# Fitting a Minibinder to a Glutaredoxin Domain

A phenylalanine on a surface loop offers a binder the only aromatic ring in this site on a glutaredoxin domain-containing protein from Candidatus Schekmanbacteria. Beside it runs a largely polar helix, which an 89-residue minibinder also covers.

Target: MNYDGILFLLRNDKKFCPNCEELRSIWLQNNLSKKIEIKHIDWEDRSEVIKALGEKGCPQFQILTDDKIPGIEVKEYNRNRYLTSVYDISLWWNKKYGAPVRASKE

Starting binder: NKEDKKFLKNFKKALKQMIKEGAKKEDIVDFGVSSYVYAVRNPKISIKPPEEIDKVIDKQLEEGGKDKQKEEVKKEFEKEVEKRRKYLQ

Predicted complex (target, then binder):
Amino acid sequence: MNYDGILFLLRNDKKFCPNCEELRSIWLQNNLSKKIEIKHIDWEDRSEVIKALGEKGCPQFQILTDDKIPGIEVKEYNRNRYLTSVYDISLWWNKKYGAPVRASKE
Amino acid sequence: NKEDKKFLKNFKKALKQMIKEGAKKEDIVDFGVSSYVYAVRNPKISIKPPEEIDKVIDKQLEEGGKDKQKEEVKKEFEKEVEKRRKYLQ
């Protein structure tokens, strides 16, 4: 299956990532599982997301398509295009899929 | 209000599909918790989570033939919500 992107989320079994859970809810409620793959990152081992996107934070969204959406500043690491804010990620999903946008920037 | 109805409708629809596809109890709990976090952080939503989310979970487990799982799912959901409540105030 060809995904449009990869969403990197911290696991929620030991510690709490509210930003991750907000995006997971949007992902589930808008049936994005066929378009966006989730990869779970351990709090103690962030090597997978660092290797892919150069930053250890979560959530992060790697864009796998060549879509260019006006008004969204896309970051780049080793030719991997990505977003790091819940607002930017939800806006990208809104423009691509019609999913809701987070009400405020963070 | 319209945003509350839209949220609950979308949650119900997604949860129904998840159960139909054979989701495990922990997956159902995780979705409920994620939806609770989303609802609490969304200023346009005025429902009183977790009670409204719990009602939807119970009903969808019944309709999906998972009645035996209801008490365990409810207990775990409420436990996980309580862990997070103070960080979402």
């Amino acid at each position: 299956m060809n995904y449009d992107g990869i969403l990197f989320l911290l696991r929620n079994d030991k510690k709490f990532c509210p930003n991750c859970e907000e995006l997971r809810s949007i992902w589930l409620q808008n049936n994005l599982s066929k378009k966006i793959e989730i990869k779970h990152i351990d709090w103690e081992d962030r090597s997978e997301v660092i290797k892919a996107l150069g930053e250890k934070g979560c959530p992060q969204f790697q864009i796998l398509t060549d879509d260019k959406i006006p008004g969204i500043e896309v970051k780049e690491y080793n030719r991997n295009r990505y977003l790091t804010s819940v607002y930017d990620i939800s806006l990208w999903w809104n423009k691509k899929y019609g999913a809701p946008v987070r009400a405020s920037k963070e | 209000n319209k945003e509350d109805k839209k949220f609950l409708k979308n949650f119900k629809k997604a949860l129904k599909q998840m159960i139909k596809e054979g989701a495990k109890k922990e997956d159902i709990v995780d979705f409920g918790v994620s939806s609770y976090v989303y609802a609490v952080r969304n200023p346009k939503i005025s429902i009183k989570p977790p009670e409204e989310i719990d009602k939807v979970i119970d009903k969808q487990l019944e309709e999906g033939g998972k009645d035996k799982q209801k008490e365990e799912v409810k207990k775990e959901f409420e436990k996980e919500v309580e862990k997070r409540r103070k960080y979402l105030q």

All structures and outcomes here come from computation, not from experiment. Each variant is compared with the parent sequence, the best design so far, and mutations always refer to the binder.

## Along the target helix

The first variant is F7K+F11M+Y38Q. In the parent, Phe7 packs against target Gln29, Phe11 grazes it, and Tyr38 lies on target Ser25 and Ile26. The combination is expected to hurt. The model cannot place this binder reliably, perhaps because three rings that supplied packing are gone at once.

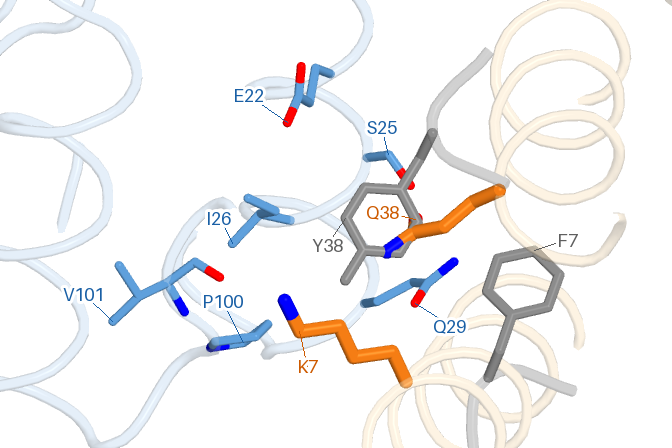
Y38Q and F7K overlaid on the parent pose near target Ser25, Ile26 and Gln29, with old side chains gray, new ones orange and target residues blue. In every panel, a dashed line is a polar contact in that particular model; the discussion ignores those that don't recur across predictions.

N10L+S35V+G64N replaces two partners of target Gln29: Asn10 packs against it and Ser35 hydrogen-bonds to it, while Gly64 has no steady contact. This too is expected to hurt, and the docking becomes uncertain. Valine cannot supply serine's hydrogen bond, which may contribute.

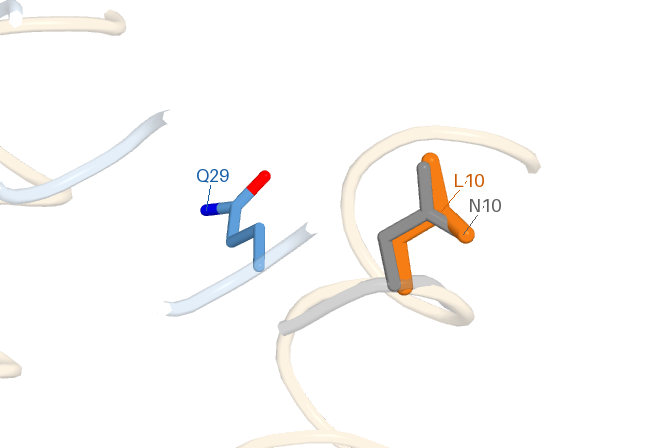
N10L overlaid on the parent pose beside target Gln29.

In F11M+M18H+V37A+Y38W, Phe11 and Tyr38 change along with Met18, which rests on target Leu28, and Val37, which meets target Phe16, Pro18 and Glu21. The expected effect is harmful. No dependable complex emerges. Alanine may leave a gap or tryptophan may crowd the helix, but the four mutations cannot be separated.

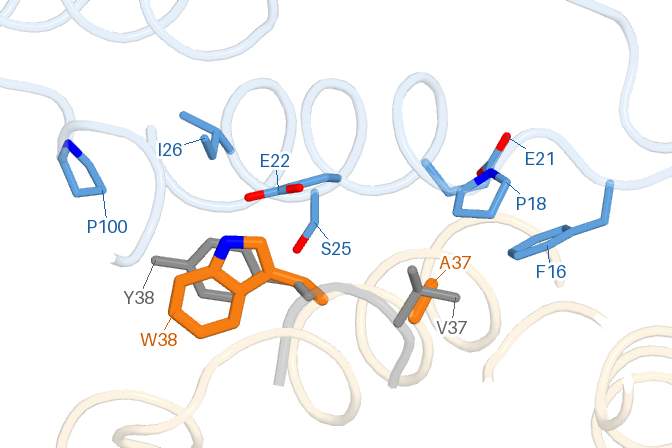
Y38W and V37A near target Phe16, Pro18, Glu21, Ser25 and Ile26.

R41Y stands alone. Arg41 forms a salt bridge with target Glu22, hydrogen-bonds to Asn19 and the Pro18 backbone, and packs on Pro18, though it lies near the like-charged target Arg102. Tyrosine is expected to hurt here. The binding mode is left unresolved, suggesting that this parent relies on arginine's polar network.

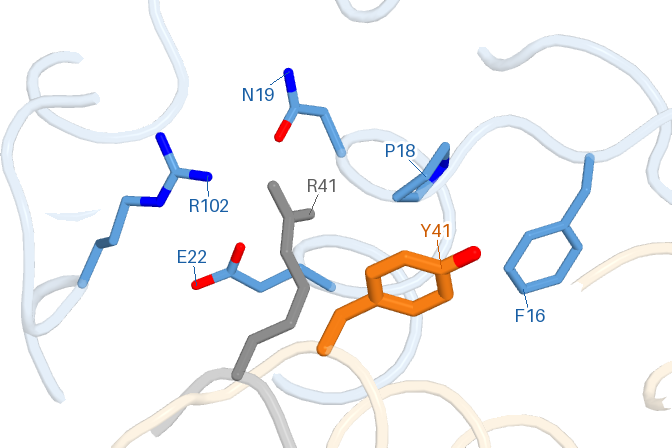
R41Y with target Phe16, Pro18, Asn19, Glu22 and Arg102.

A14Q+S35T enlarges Ala14, which brushes target Leu28 and Gln29, and adds a methyl group to Ser35, the hydrogen-bond partner of Gln29. The pair is expected to hurt, and yields no trustworthy placement. Since threonine keeps a hydroxyl, crowding at either position is plausible.

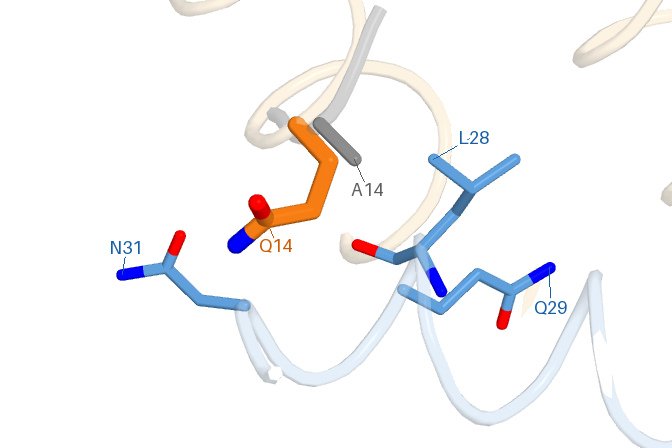
A14Q beside target Leu28, Gln29 and Asn31.

## Facing target Glu22 and Ser25

Q17K+Y38L+E72G exchanges the ring lying on target Ser25 and Ile26, together with two residues that have no steady contact. It is expected to help, and becomes the parent sequence. Leu38 keeps both contacts and adds target Glu22, while Lys17 just reaches target Asn31. Binder Ser35 gains a hydrogen bond to Ser25, and Arg41 packs on Glu22 but loses its bond to the Pro18 backbone. A smaller hydrophobic side chain may let the helices settle together, although leucine's share is not isolated.

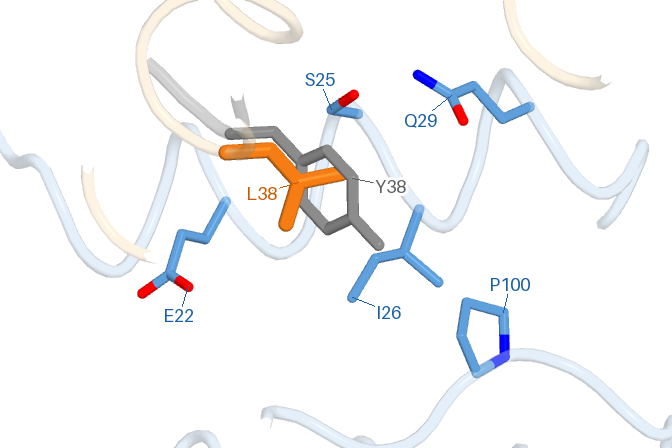
Y38L against target Glu22, Ser25 and Ile26.

Next, F7Y+K17R+L38E alters that leucine and two residues now in light contact, Phe7 with target Gln29 and Lys17 with target Asn31. The variant is expected to hurt. Yet it gains hydrogen bonds: Tyr7 to Gln29, Arg17 to the target Leu28 backbone, and Glu38 to Ser25. Glu38 also loses Ile26 and sits against the acidic Glu22, so repulsion and the cost of stripping water from a charge may outweigh those bonds.

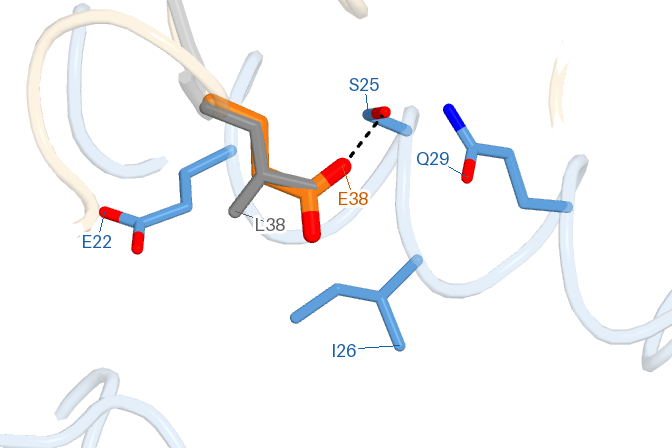
L38E near target Glu22, Ser25 and Ile26.

L38I+R41K+N42A+Y87R changes both partners of target Glu22, along with Asn42, which skims target Ala103, and Tyr87, which packs on target Phe16. It is expected to hurt greatly, with no clear docking. Isoleucine branches closer to the backbone than leucine, lysine offers fewer hydrogen bonds than arginine, and Phe16 loses an aromatic neighbor; any of these could matter.

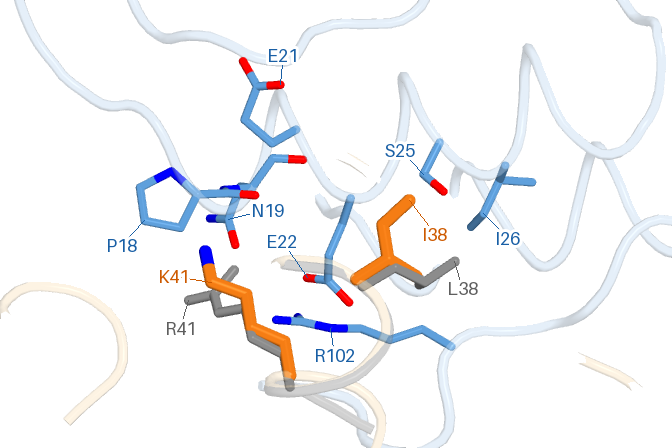
L38I and R41K overlaid on the parent pose near target Pro18, Asn19, Glu22 and Ser25.

K17M+L38A+R41L+L88I revisits Lys17 by target Asn31 and the two partners of Glu22, and changes Leu88, which touches target Phe16 and Pro18. The set is expected to hurt. Its contacts cannot be read reliably, but alanine offers less packing surface and leucine cannot form a salt bridge.

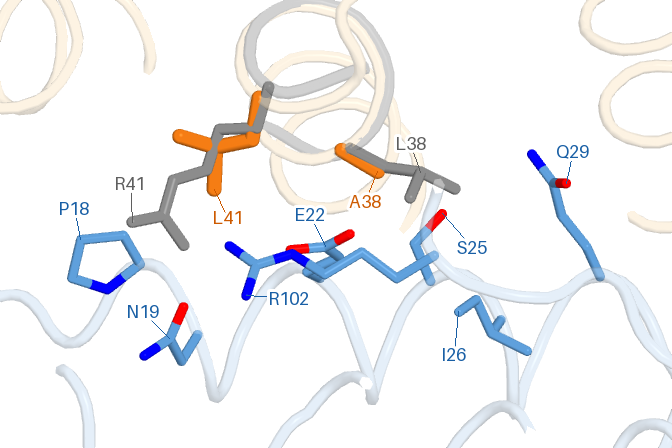
R41L and L38A near target Pro18, Asn19, Glu22, Ser25 and Ile26.

## The flanks of the site

F31R+R84P acts at opposite ends, where Phe31 covers target Leu28 and Gln29 and Arg84 packs on target Phe16. Together they are expected to hurt severely. The model finds no convincing complex, possibly because a charge replaces a hydrophobic contact while proline disrupts the binder's fourth helix.

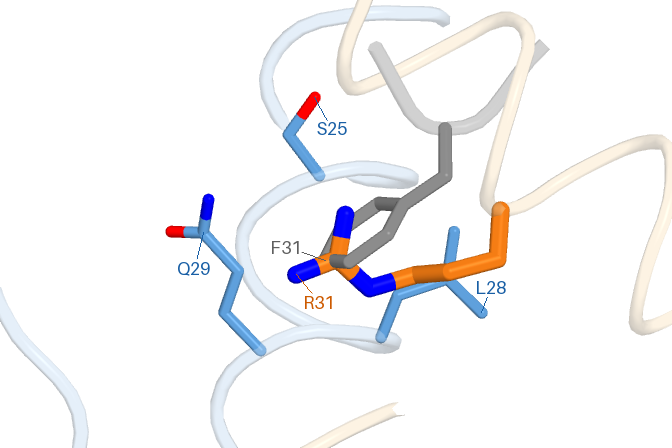
F31R beside target Ser25, Leu28 and Gln29.

D30N neutralizes an aspartate that only grazes target Asn12. This single mutation is expected to help and is carried forward. Asn30 makes no steady target contact, so no new bond explains the gain. Removing a negative charge from a binder helix that faces target Glu21 and Glu22 may ease repulsion.

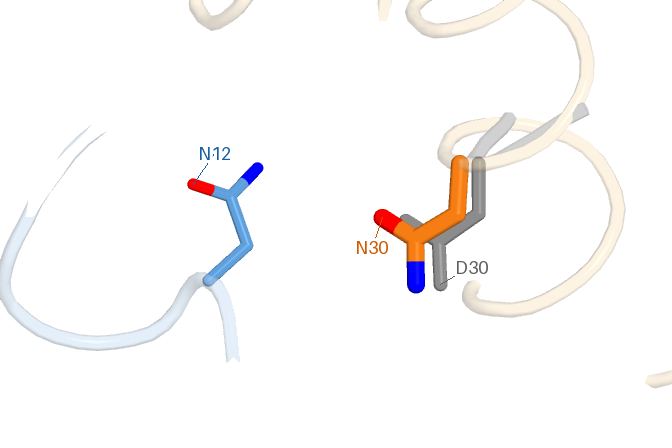
D30N near target Asn12.

In F11M+S34N+Y87H, Phe11 skirts target Gln29, Ser34 hydrogen-bonds to target Glu21 and packs on Ser25, and Tyr87 meets Phe16. The expected harm is large, and the binder's position becomes doubtful. Asparagine may be too bulky for the serine's place, or histidine a poorer partner for Phe16.

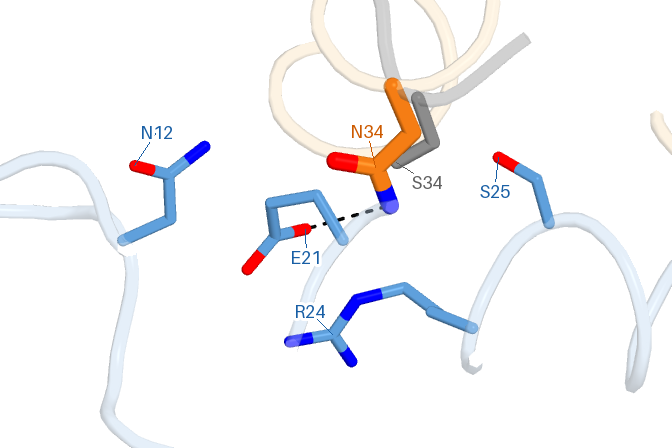
S34N among target Asn12, Glu21, Arg24 and Ser25.

## Around target Pro18 and beyond the contact surface

R41Y+E76A again replaces the arginine that bonds to target Asn19 and Glu22, now with a glutamate that has no steady contact. It is expected to hurt badly. The lack of a credible docking again suggests that the polar network is missed.

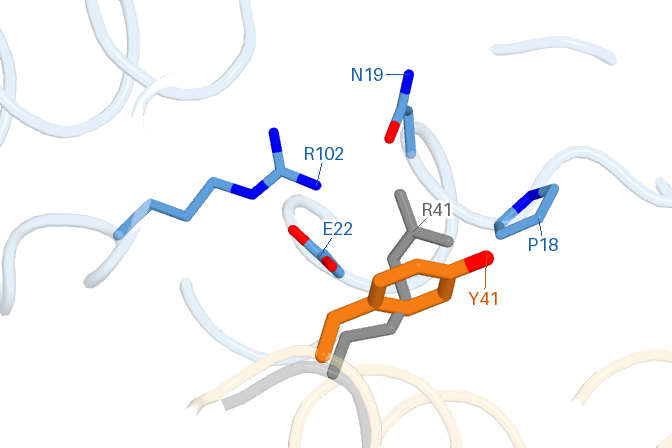
R41Y overlaid on the parent pose near target Pro18, Asn19, Glu22 and Arg102.

R41Y+V56Q+E62K+K66L combines the same replacement with mutations at three residues that make no steady target contact. This variant is expected to help and becomes the parent. The binder shifts, and Tyr41 packs on target Phe16 and Pro18. Binder Ala14 and Met18 gain packing on Gln29, as does Asp27 on Leu28. Lost are Asn10's contact with Gln29, Lys17's hydrogen bond to Asn31 and Ser34's packing on Glu21. Tyrosine's value evidently depends on context: the other mutations may favor a pose that suits its ring, though they still make no steady contact themselves.

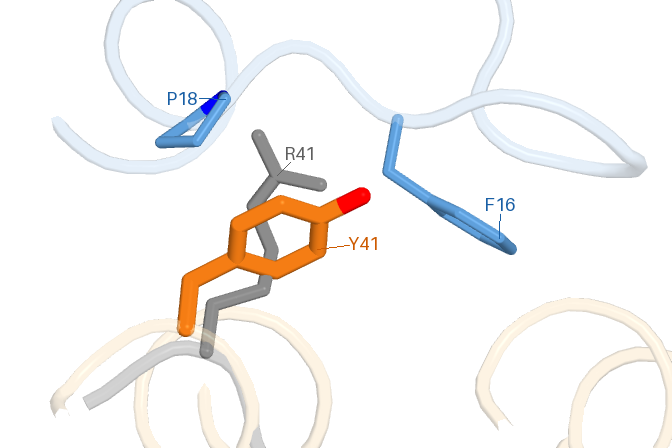
R41Y beside target Phe16 and Pro18, with the old binder laid onto the new pose.

N10D+D54K changes two residues without steady target contacts in this pose. It is expected to help greatly, and both mutations are kept. Neither new side chain engages the target, so the contacts do not explain the gain; altered charge balance within the binder is one possibility.

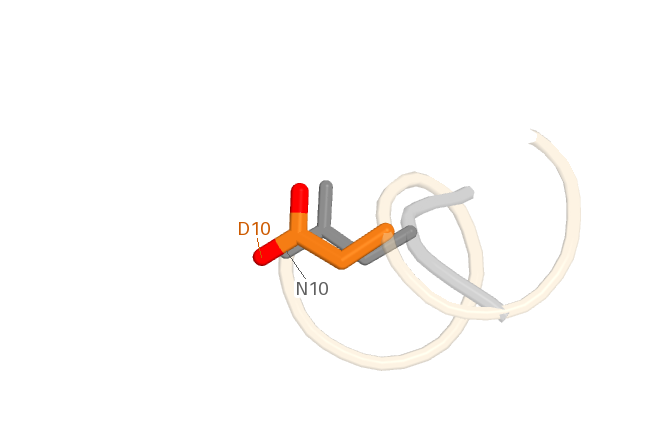
N10D, with no target residue close enough to be drawn.

M18F+L38S+Y87K spans the site. Met18 packs on target Leu28 and Gln29, Leu38 on Pro18, Glu21 and Glu22, and Tyr87 on Lys14 and Phe16. The trio is expected to hurt substantially and gives no reliable complex. Serine probably leaves too little packing surface, while Lys87 could repel target Lys14.

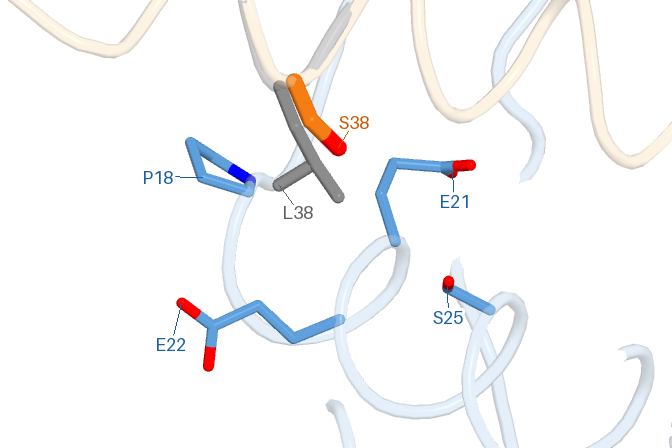
L38S overlaid on the parent pose near target Pro18, Glu21, Glu22 and Ser25.

## The interface as a whole

The best design carries N10D+Q17K+D30N+Y38L+R41Y+D54K+V56Q+E62K+K66L+E72G. It is predicted to be far better than the start, with a confidently modelled interface.

Final binder: NKEDKKFLKDFKKALKKMIKEGAKKEDIVNFGVSSYVLAVYNPKISIKPPEEIKKQIDKQLKEGGLDKQKEGVKKEFEKEVEKRRKYLQ

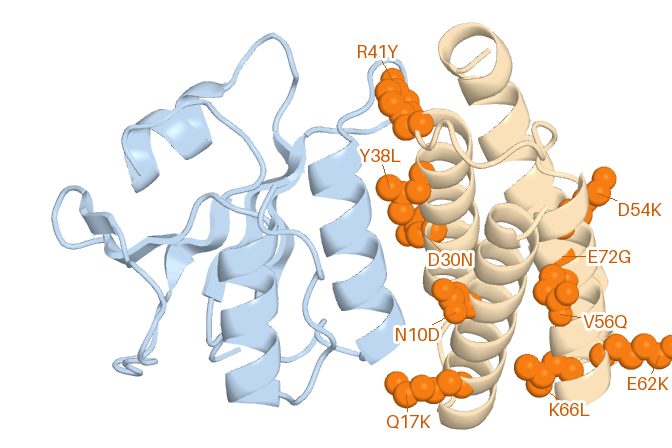
The final complex, with the target pale blue, the binder pale orange and side chains that differ from the start as orange spheres.

The predictions favor surrounding target Phe16 with binder Val37, Tyr41, Arg84, Tyr87 and Leu88, mostly hydrophobic or aromatic side chains, with Arg84 also hydrogen-bonding to target Asn12. In the middle they favor a small hydroxyl at binder position 34 for target Glu21, and leucine at 38 across Pro18, Glu21 and Glu22. At the far end, binder Ala14, Met18 and Phe31 provide nonpolar packing on target Gln29, Met18 and Asp27 meet Leu28, and Lys17 bonds to the Gln29 backbone. Binder position 30 does better as a neutral amide than as an acid.

The predictions disfavor variants with a polar, tiny or very bulky residue at binder position 38, a charge at 31 or 87, or proline at 84, although all of these come with other mutations. At position 41 they favor arginine in the earlier pose, and tyrosine only with the accompanying changes that see the binder shift toward a ring contact with target Phe16.